An arginine on a strand of the target, a glyoxalase-like domain-containing protein from Actinomycetes, takes hydrogen bonds from two helices of the starting 90-residue minibinder. Every structure and binding outcome here is computed, not measured.

Target: MANHWGGVTIDCIDVERVAAFWSVLLDRQRGPSQPGWVYLGQRGDPQPRLVFQPVKEPKHGKARLHLDVVVDDIAQVVALGGRFTGERHDYDEGVVVVMADPEEHEFCLAQYY

Starting binder: LTKRQIKGNVKIMKNFIEYMTKVTKASEKAKKMLKKLEKMVDEFLDDIDKGKLSEEEIWERYDEINDFMEALLREMGLEELIGLFVVRRQ

This is the structural model for those sequences.
């Protein structure tokens, strides 16, 4: 028996809207979920699930944890409606930009050269 | 920025230009700017690949591309994206 990382839960006011953004970004399909929630992926997938949990309280302040998403094309993600936060970092191996999703959850996009 | 980073950043611009050309309902002015910028980017990337440019020539061409990209983003009402695409010489 070993403990493992099962997924990441993202609190959303509008679960469908936020989940739709991430579903397209990650090219991941919806899995089984309880009513009012959305899961991207399912148990046993090679990658952890993303879980979108309905909440009533809006986000306050900057997230203390964010996802790092490696992409082939930063420009396509920007076109999906993500908001550029103004933070860009250039490294020897690539570029990282800090984005916000439809409910302002910060995340990083990384594109390697 | 290194030559590799400049090339990579211009490729990111190229992908954005191609996407916007296909999906945007931009003004006729913006559409013309997209077409012109695509040509500038394609020629620059080709010239870099052929090894024809000095380091200073690379920066001069990159500065021209950055200026045009910034103008394009302003024309399209996307000023908040300038810092995502445009990186100036230090």
């Amino acid at each position: 028996m070993a403990n493992h990382w099962g997924g990441v839960t993202i609190d959303c006011i509008d679960v469908e809207r936020v989940a739709a953004f991430w579903s397209v970004l990650l090219d991941r399909q919806r899995g089984p979920s309880q009513p009012g929630w959305v899961y991207l992926g399912q148990r046993g997938d090679p990658q952890p699930r993303l879980v979108f949990q309905p909440v009533k309280e809006p986000k306050h302040g900057k997230a203390r944890l964010h996802l790092d998403v490696v992409v082939d094309d930063i420009a396509q993600v920007v076109a999906l409606g993500g908001r550029f936060t103004g933070e860009r970092h250039d490294y020897d191996e690539g570029v990282v930009v800090v984005m916000a999703d439809p409910e302002e959850h910060e995340f990083c996009l990384a594109q390697y050269y | 920025l290194t030559k590799r980073q400049i090339k990579g950043n211009v490729k990111i611009m190229k992908n954005f230009i191609e996407y916007m050309t296909k999906v945007t309902k931009a003004s006729e002015k913006a559409k013309k700017m997209l077409k012109k910028l695509e040509k500038m980017v394609d020629e620059f990337l080709d010239d870099i690949d052929k090894g024809k440019l000095s380091e200073e020539e690379i920066w001069e061409r990159y500065d021209e591309i950055n200026d045009f990209m910034e103008a394009l983003l302003r024309e399209m009402g996307l000023e908040e994206l300038i810092g995502l695409f445009v990186v100036r010489r230090q």

That arginine, Arg88, bonds to the binder's Asn9 in helix 1 and the backbone of its Leu84 in helix 4. The target site also includes hydrophobic Ile74, Val78 and Phe84, and acidic Asp90, Asp92 and Glu93. All changes are to the binder.

Round 1 tests glutamine 5 to leucine, asparagine 9 to tyrosine, isoleucine 12 to leucine and valine 87 to aspartate. Predicted verdict: a large loss. No reliable complex emerges. Gln5 and Asn9 ordinarily hydrogen-bond to the target's Tyr91 backbone and Arg88, so replacing them may matter, but no change is isolated.

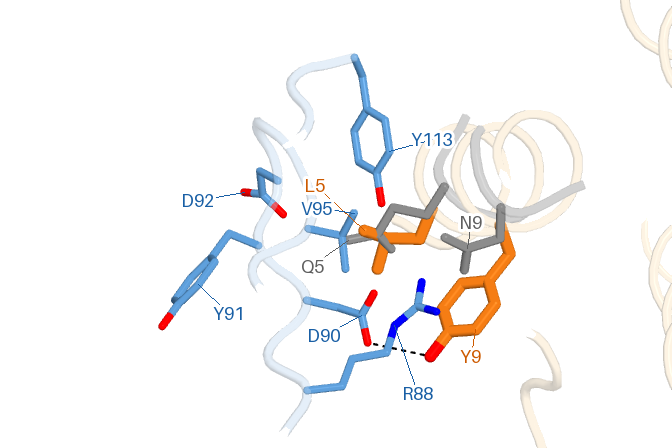
Glutamine 5 to leucine and asparagine 9 to tyrosine near target Arg88 and Tyr91, with old side chains gray, new ones orange and target residues blue. In every panel, a dashed line is a polar contact in that particular model; the description keeps to bonds found in a majority of the models.

Round 2 changes phenylalanine 16 to threonine and valine 87 to lysine. Binding-wise, the variant is predicted to be impaired. Thr16 still meets target Ala75, and loop residue 87 trades packing on target Arg88 for a salt bridge to Asp90. That bridge apparently cannot offset a smaller side chain at 16 and lost contacts with target Asp73 and Val78.

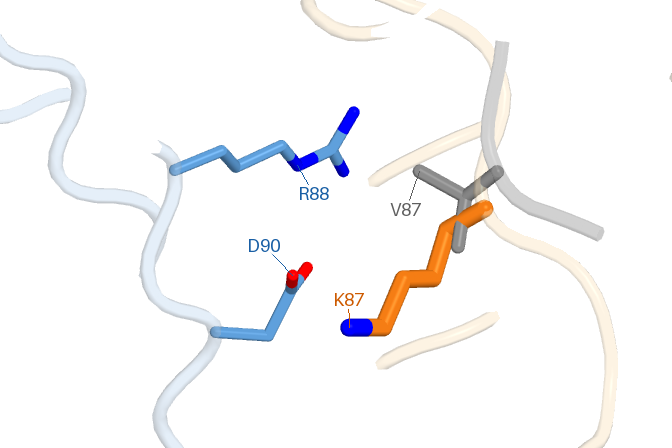
Valine 87 to lysine near target Arg88 and Asp90.

In round 3, asparagine 15 to glutamine with leucine 84 to methionine is favorable for predicted binding. The longer Gln15 stays against target Asp73 and adds hydrogen bonds to Gln111 and the Asp72 backbone. Met84 keeps leucine's contacts and also reaches target Ile74 and Met99. Either could explain the gain, and both enter the working design.

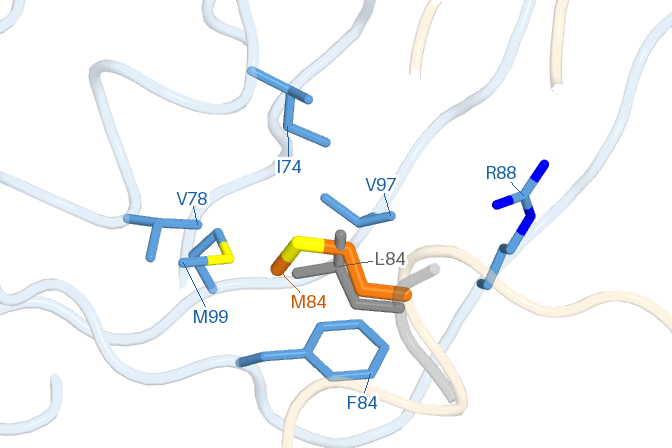
Leucine 84 to methionine near target Ile74, Val78, Phe84 and Met99.

Round 4 tests isoleucine 12 to lysine and glycine 83 to alanine. Computed verdict: a large loss. Lys12 still rests on target Gln111, and Ala83 in helix 4, like glycine, only grazes target Phe84 and Arg88. The contacts do not explain the drop, though partly burying a charge could be costly.

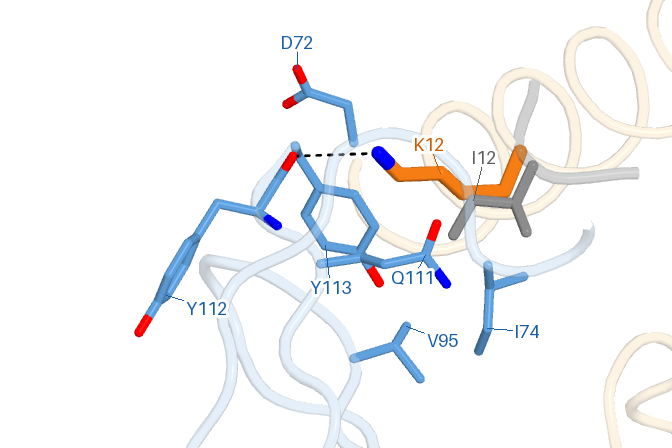
Isoleucine 12 to lysine near target Ile74, Val95 and Gln111.

Round 5 changes isoleucine 12 to methionine and glycine 83 to tyrosine. Modelled binding is impaired. Met12 shifts from target Gln111 to Ile74 and Val95, while Tyr83 hardly engages. Binder Arg4 gains contact with target Tyr113, but Asn9 loses the hydrogen bond it makes there in the working design. Hydrophobic partners for position 12 seem no guarantee of a gain.

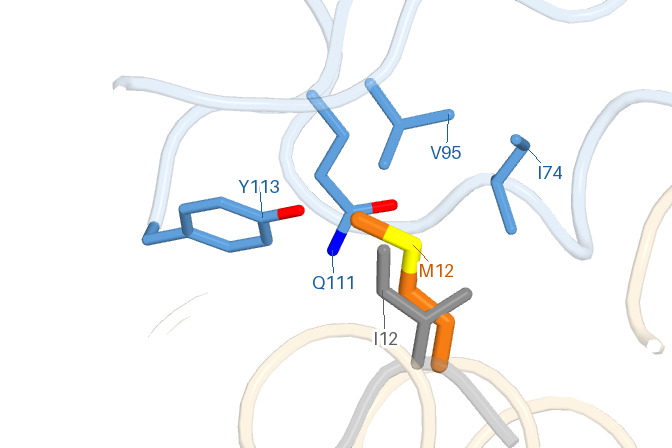
Isoleucine 12 to methionine near target Ile74, Val95 and Gln111.

In round 6, arginine 4 to lysine with lysine 11 to arginine is neutral for predicted binding, and neither is kept. Lys4 gives up arginine's hydrogen bond to the target's Asp92 backbone, suggesting that this bond is dispensable. Position 11 has no lasting target contact with either side chain.

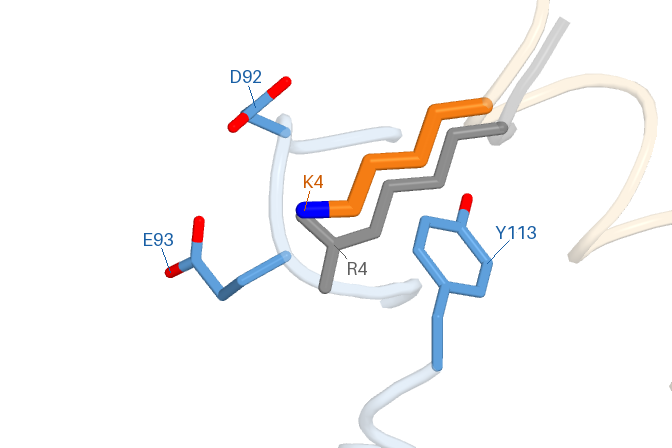
Arginine 4 to lysine near target Asp92, Glu93 and Tyr113.

Round 7 tests glutamine 15 to arginine and glycine 83 to tryptophan. Predicted verdict: a loss. Arg15 bonds to the target's Tyr112 backbone in place of glutamine's contacts with Asp72, Asp73 and Gln111, and other helix 1 contacts rearrange. Trp83 does reach target Phe84, but this apparently fails to compensate.

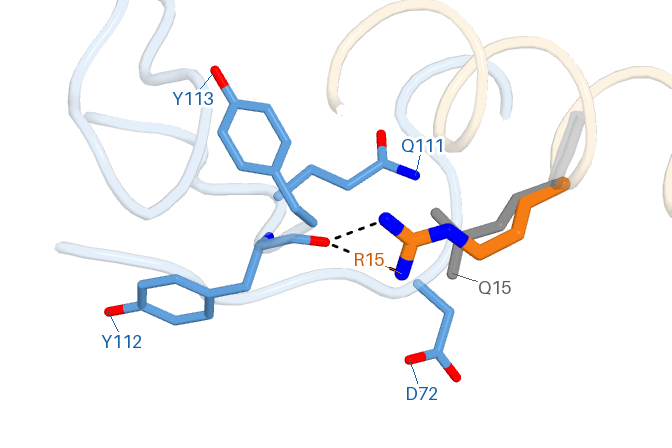
Glutamine 15 to arginine near target Asp72, Gln111 and Tyr112, with the old binder laid onto the new pose.

Round 8 changes glycine 8 to valine and asparagine 9 to aspartate. Binding-wise, the variant is predicted to be severely impaired, with no trustworthy placement on the target. Gly8 ordinarily skims target Tyr113, and Asn9 bonds to both Arg88 and Tyr113. Valine may crowd the tyrosine, or aspartate may be repelled by the target's acidic stretch.

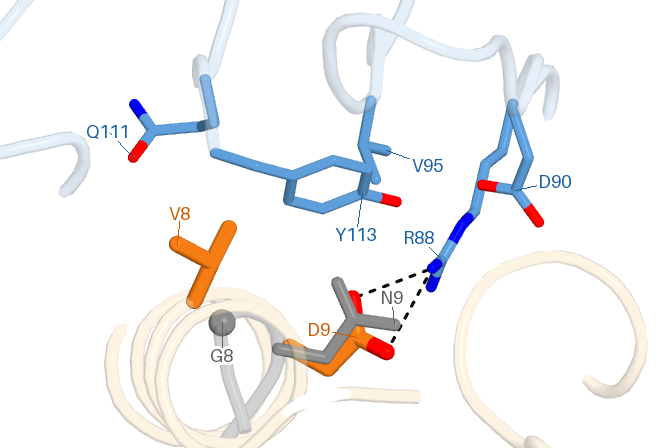
Glycine 8 to valine and asparagine 9 to aspartate near target Arg88, Asp90 and Tyr113.

In round 9, leucine 1 to tyrosine with arginine 4 to leucine is neutral for computed binding, and the working design stands. At the binder's tip, Tyr1 lies against target Asp90 as leucine does. Hydrogen bonds from position 4 to target Asp92 and from Asn9 to target Tyr113 disappear, so neither looks essential.

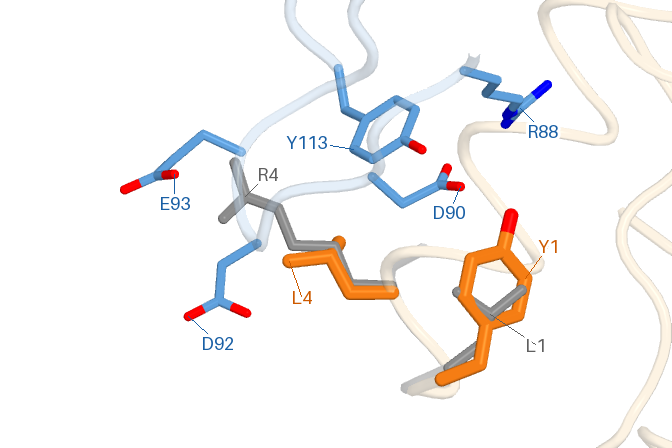
Leucine 1 to tyrosine and arginine 4 to leucine near target Asp90, Asp92 and Tyr113.

Round 10 tests arginine 4 to glutamine and valine 87 to aspartate. Predicted verdict: a large loss. Gln4 drops the bond to target Asp92, Asp87 leaves target Arg88, and binder Arg89 comes close to that like-charged residue. Since position 4 tolerates other replacements, aspartate is the likelier cause, perhaps through repulsion from target Asp90.

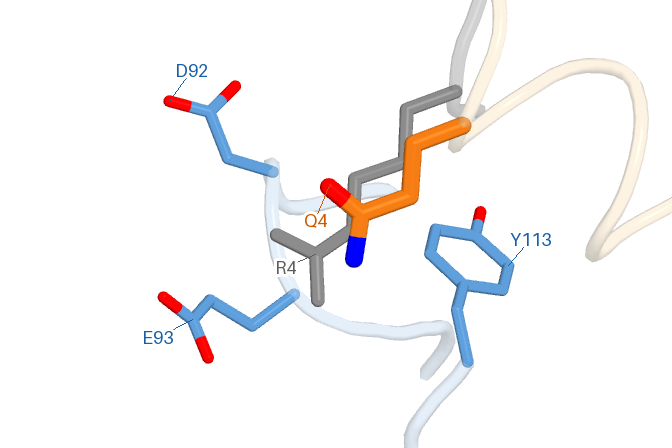
Arginine 4 to glutamine near target Asp92, Glu93 and Tyr113.

Round 11 changes methionine 84 to leucine and phenylalanine 85 to tyrosine. Modelled binding is improved, and both are carried forward. Leu84 exchanges target Val78 and Met99 for Val97 while holding Ile74, Phe84 and the backbone bond to Arg88. Tyr85 only brushes the target, now including Ala75, so the source of the gain is unclear. With leucine restored, Gln15 looks the likelier contributor in round 3.

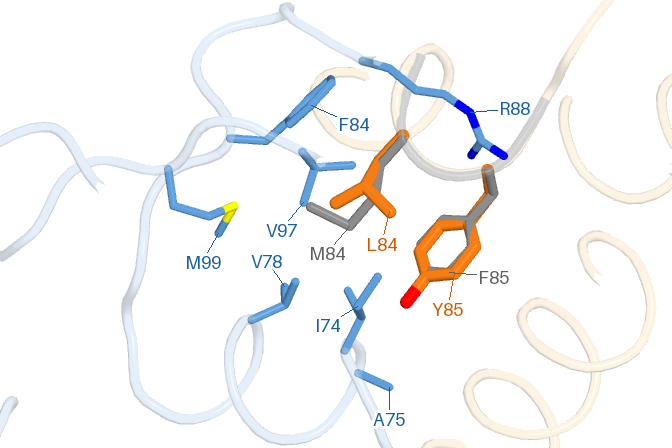
Methionine 84 to leucine and phenylalanine 85 to tyrosine near target Ile74, Ala75, Phe84 and Val97.

In round 12, phenylalanine 16 to leucine with leucine 84 to phenylalanine is strongly unfavorable for predicted binding. Position 84 keeps its partners, but Leu16 scarcely reaches target Ala75, and binder Gln15 and Tyr19 lose their packing on target Asp73 and Ala79. Helix 1 may need its ring for support, or the bulk at 84 may push it away.

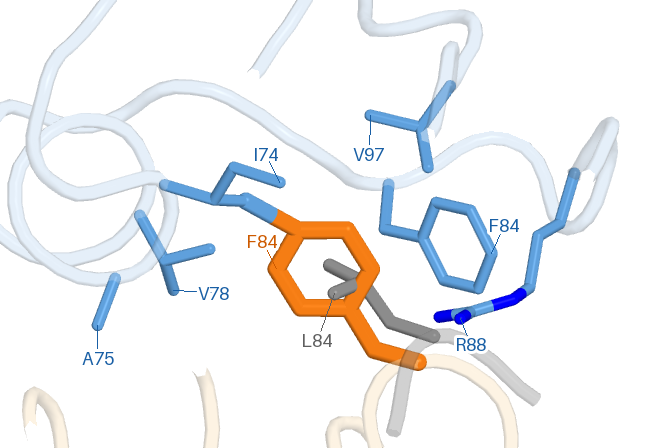
Leucine 84 to phenylalanine near target Ile74, Phe84 and Val97.

Round 13 tests leucine 1 to lysine, glycine 8 to isoleucine, tyrosine 19 to arginine and leucine 84 to proline. Computed verdict: a large loss. Lys1 gains a salt bridge to target Asp90, Ile8 meets target Gly94 and Tyr113, and Arg19 moves from target Ala79 to Asp73. However, Pro84 loses target Val97, and binder Gln5 loses its bond to target Tyr91. Bulk at 8 could displace helix 1, and proline could strain helix 4.

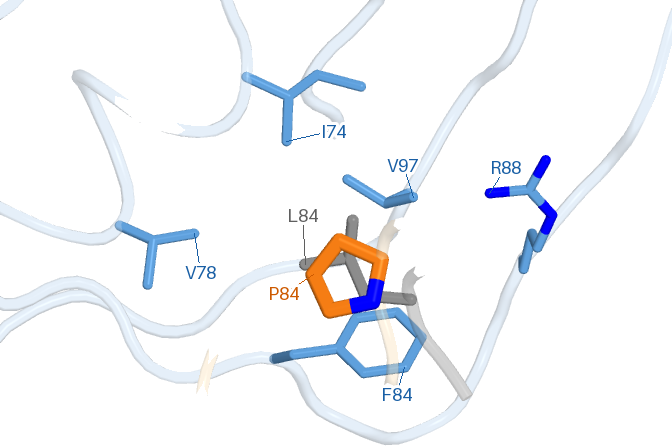
Leucine 84 to proline near target Ile74, Phe84, Arg88 and Val97.

Round 14 changes glycine 8 to methionine and glutamine 15 to histidine. Binding-wise, the variant is predicted to be greatly impaired. Met8 settles against target Gln111 and Tyr113, while His15 bonds to target Asp73 instead of Asp72 and Gln111. Binder Phe16 and Leu84 lose target Ala75 and Ile74, suggesting that the new contacts come at the expense of hydrophobic fit.

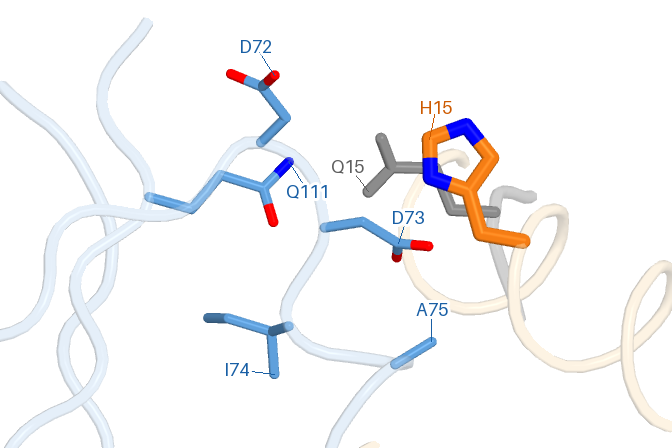
Glutamine 15 to histidine near target Asp72, Asp73 and Gln111.

In round 15, combining glutamine 5 to aspartate, isoleucine 12 to asparagine, glutamate 80 to lysine and valine 87 to leucine is strongly unfavorable for predicted binding. The complex is too uncertain to read contacts from. Plausibly, Asp5 is too short for glutamine's bond to target Tyr91 and is repelled by nearby acids, while Asn12 removes nonpolar surface from beside target Gln111.

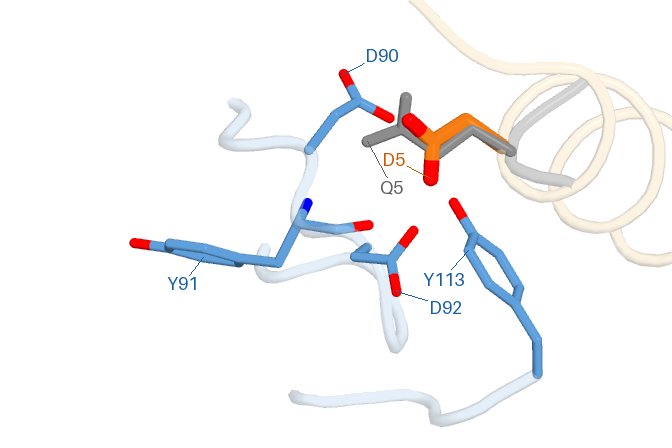
Glutamine 5 to aspartate near target Asp90, Tyr91 and Asp92, with the variant laid onto the earlier design's pose.

Round 16 tests tyrosine 19 to valine, lysine 50 to glutamate, leucine 78 to methionine and valine 87 to leucine. Predicted verdict: a gain, and all four are kept. Compact Val19 sits against the target helix at Ala75 and Gln76 rather than Ala79. Leu87 touches target Arg88 more lightly than valine does, and binder positions 50 and 78 still make no sustained contact. A closer fit at 19 is plausible, but the credit cannot be divided.

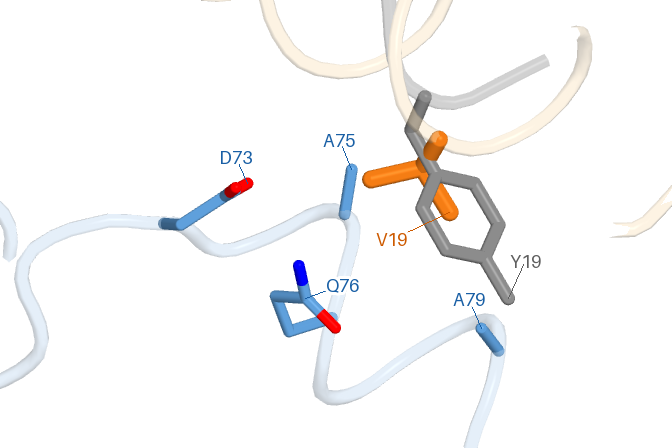
Tyrosine 19 to valine near target Ala75, Gln76 and Ala79.

This design is the best overall, with a confidently modelled interface and far better predicted binding than the start: LTKRQIKGNVKIMKQFIEVMTKVTKASEKAKKMLKKLEKMVDEFLDDIDEGKLSEEEIWERYDEINDFMEALLREMGMEELIGLYVLRRQ

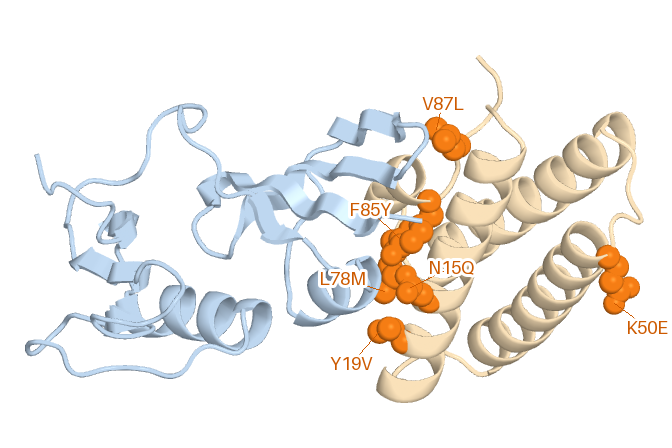
The final complex, with the target pale blue, the binder pale orange and side chains that differ from the start as orange spheres.

The predictions favor neutral amides along binder helix 1: Gln5 for the target's Tyr91 backbone, Asn9 for its Arg88, and Gln15 for its Gln111 and Asp72 backbone. Alongside these, they favor nonpolar Ile12 against target Gln111, and aromatic Phe16 and perhaps compact Val19 against target Ala75. On helix 4, they favor aliphatic side chains, with Leu81 on target Val78 and Leu84 on target Ile74 and Phe84, its backbone bonded to Arg88.

Binder positions 1, 4 and 11 appear more forgiving. The predictions disfavor designs with aspartate at 5, 9 or 87, a polar residue at 12, a smaller side chain at 16, or replacements for the glycines at 8 and 83, although each warning is inferred from changes made in combination.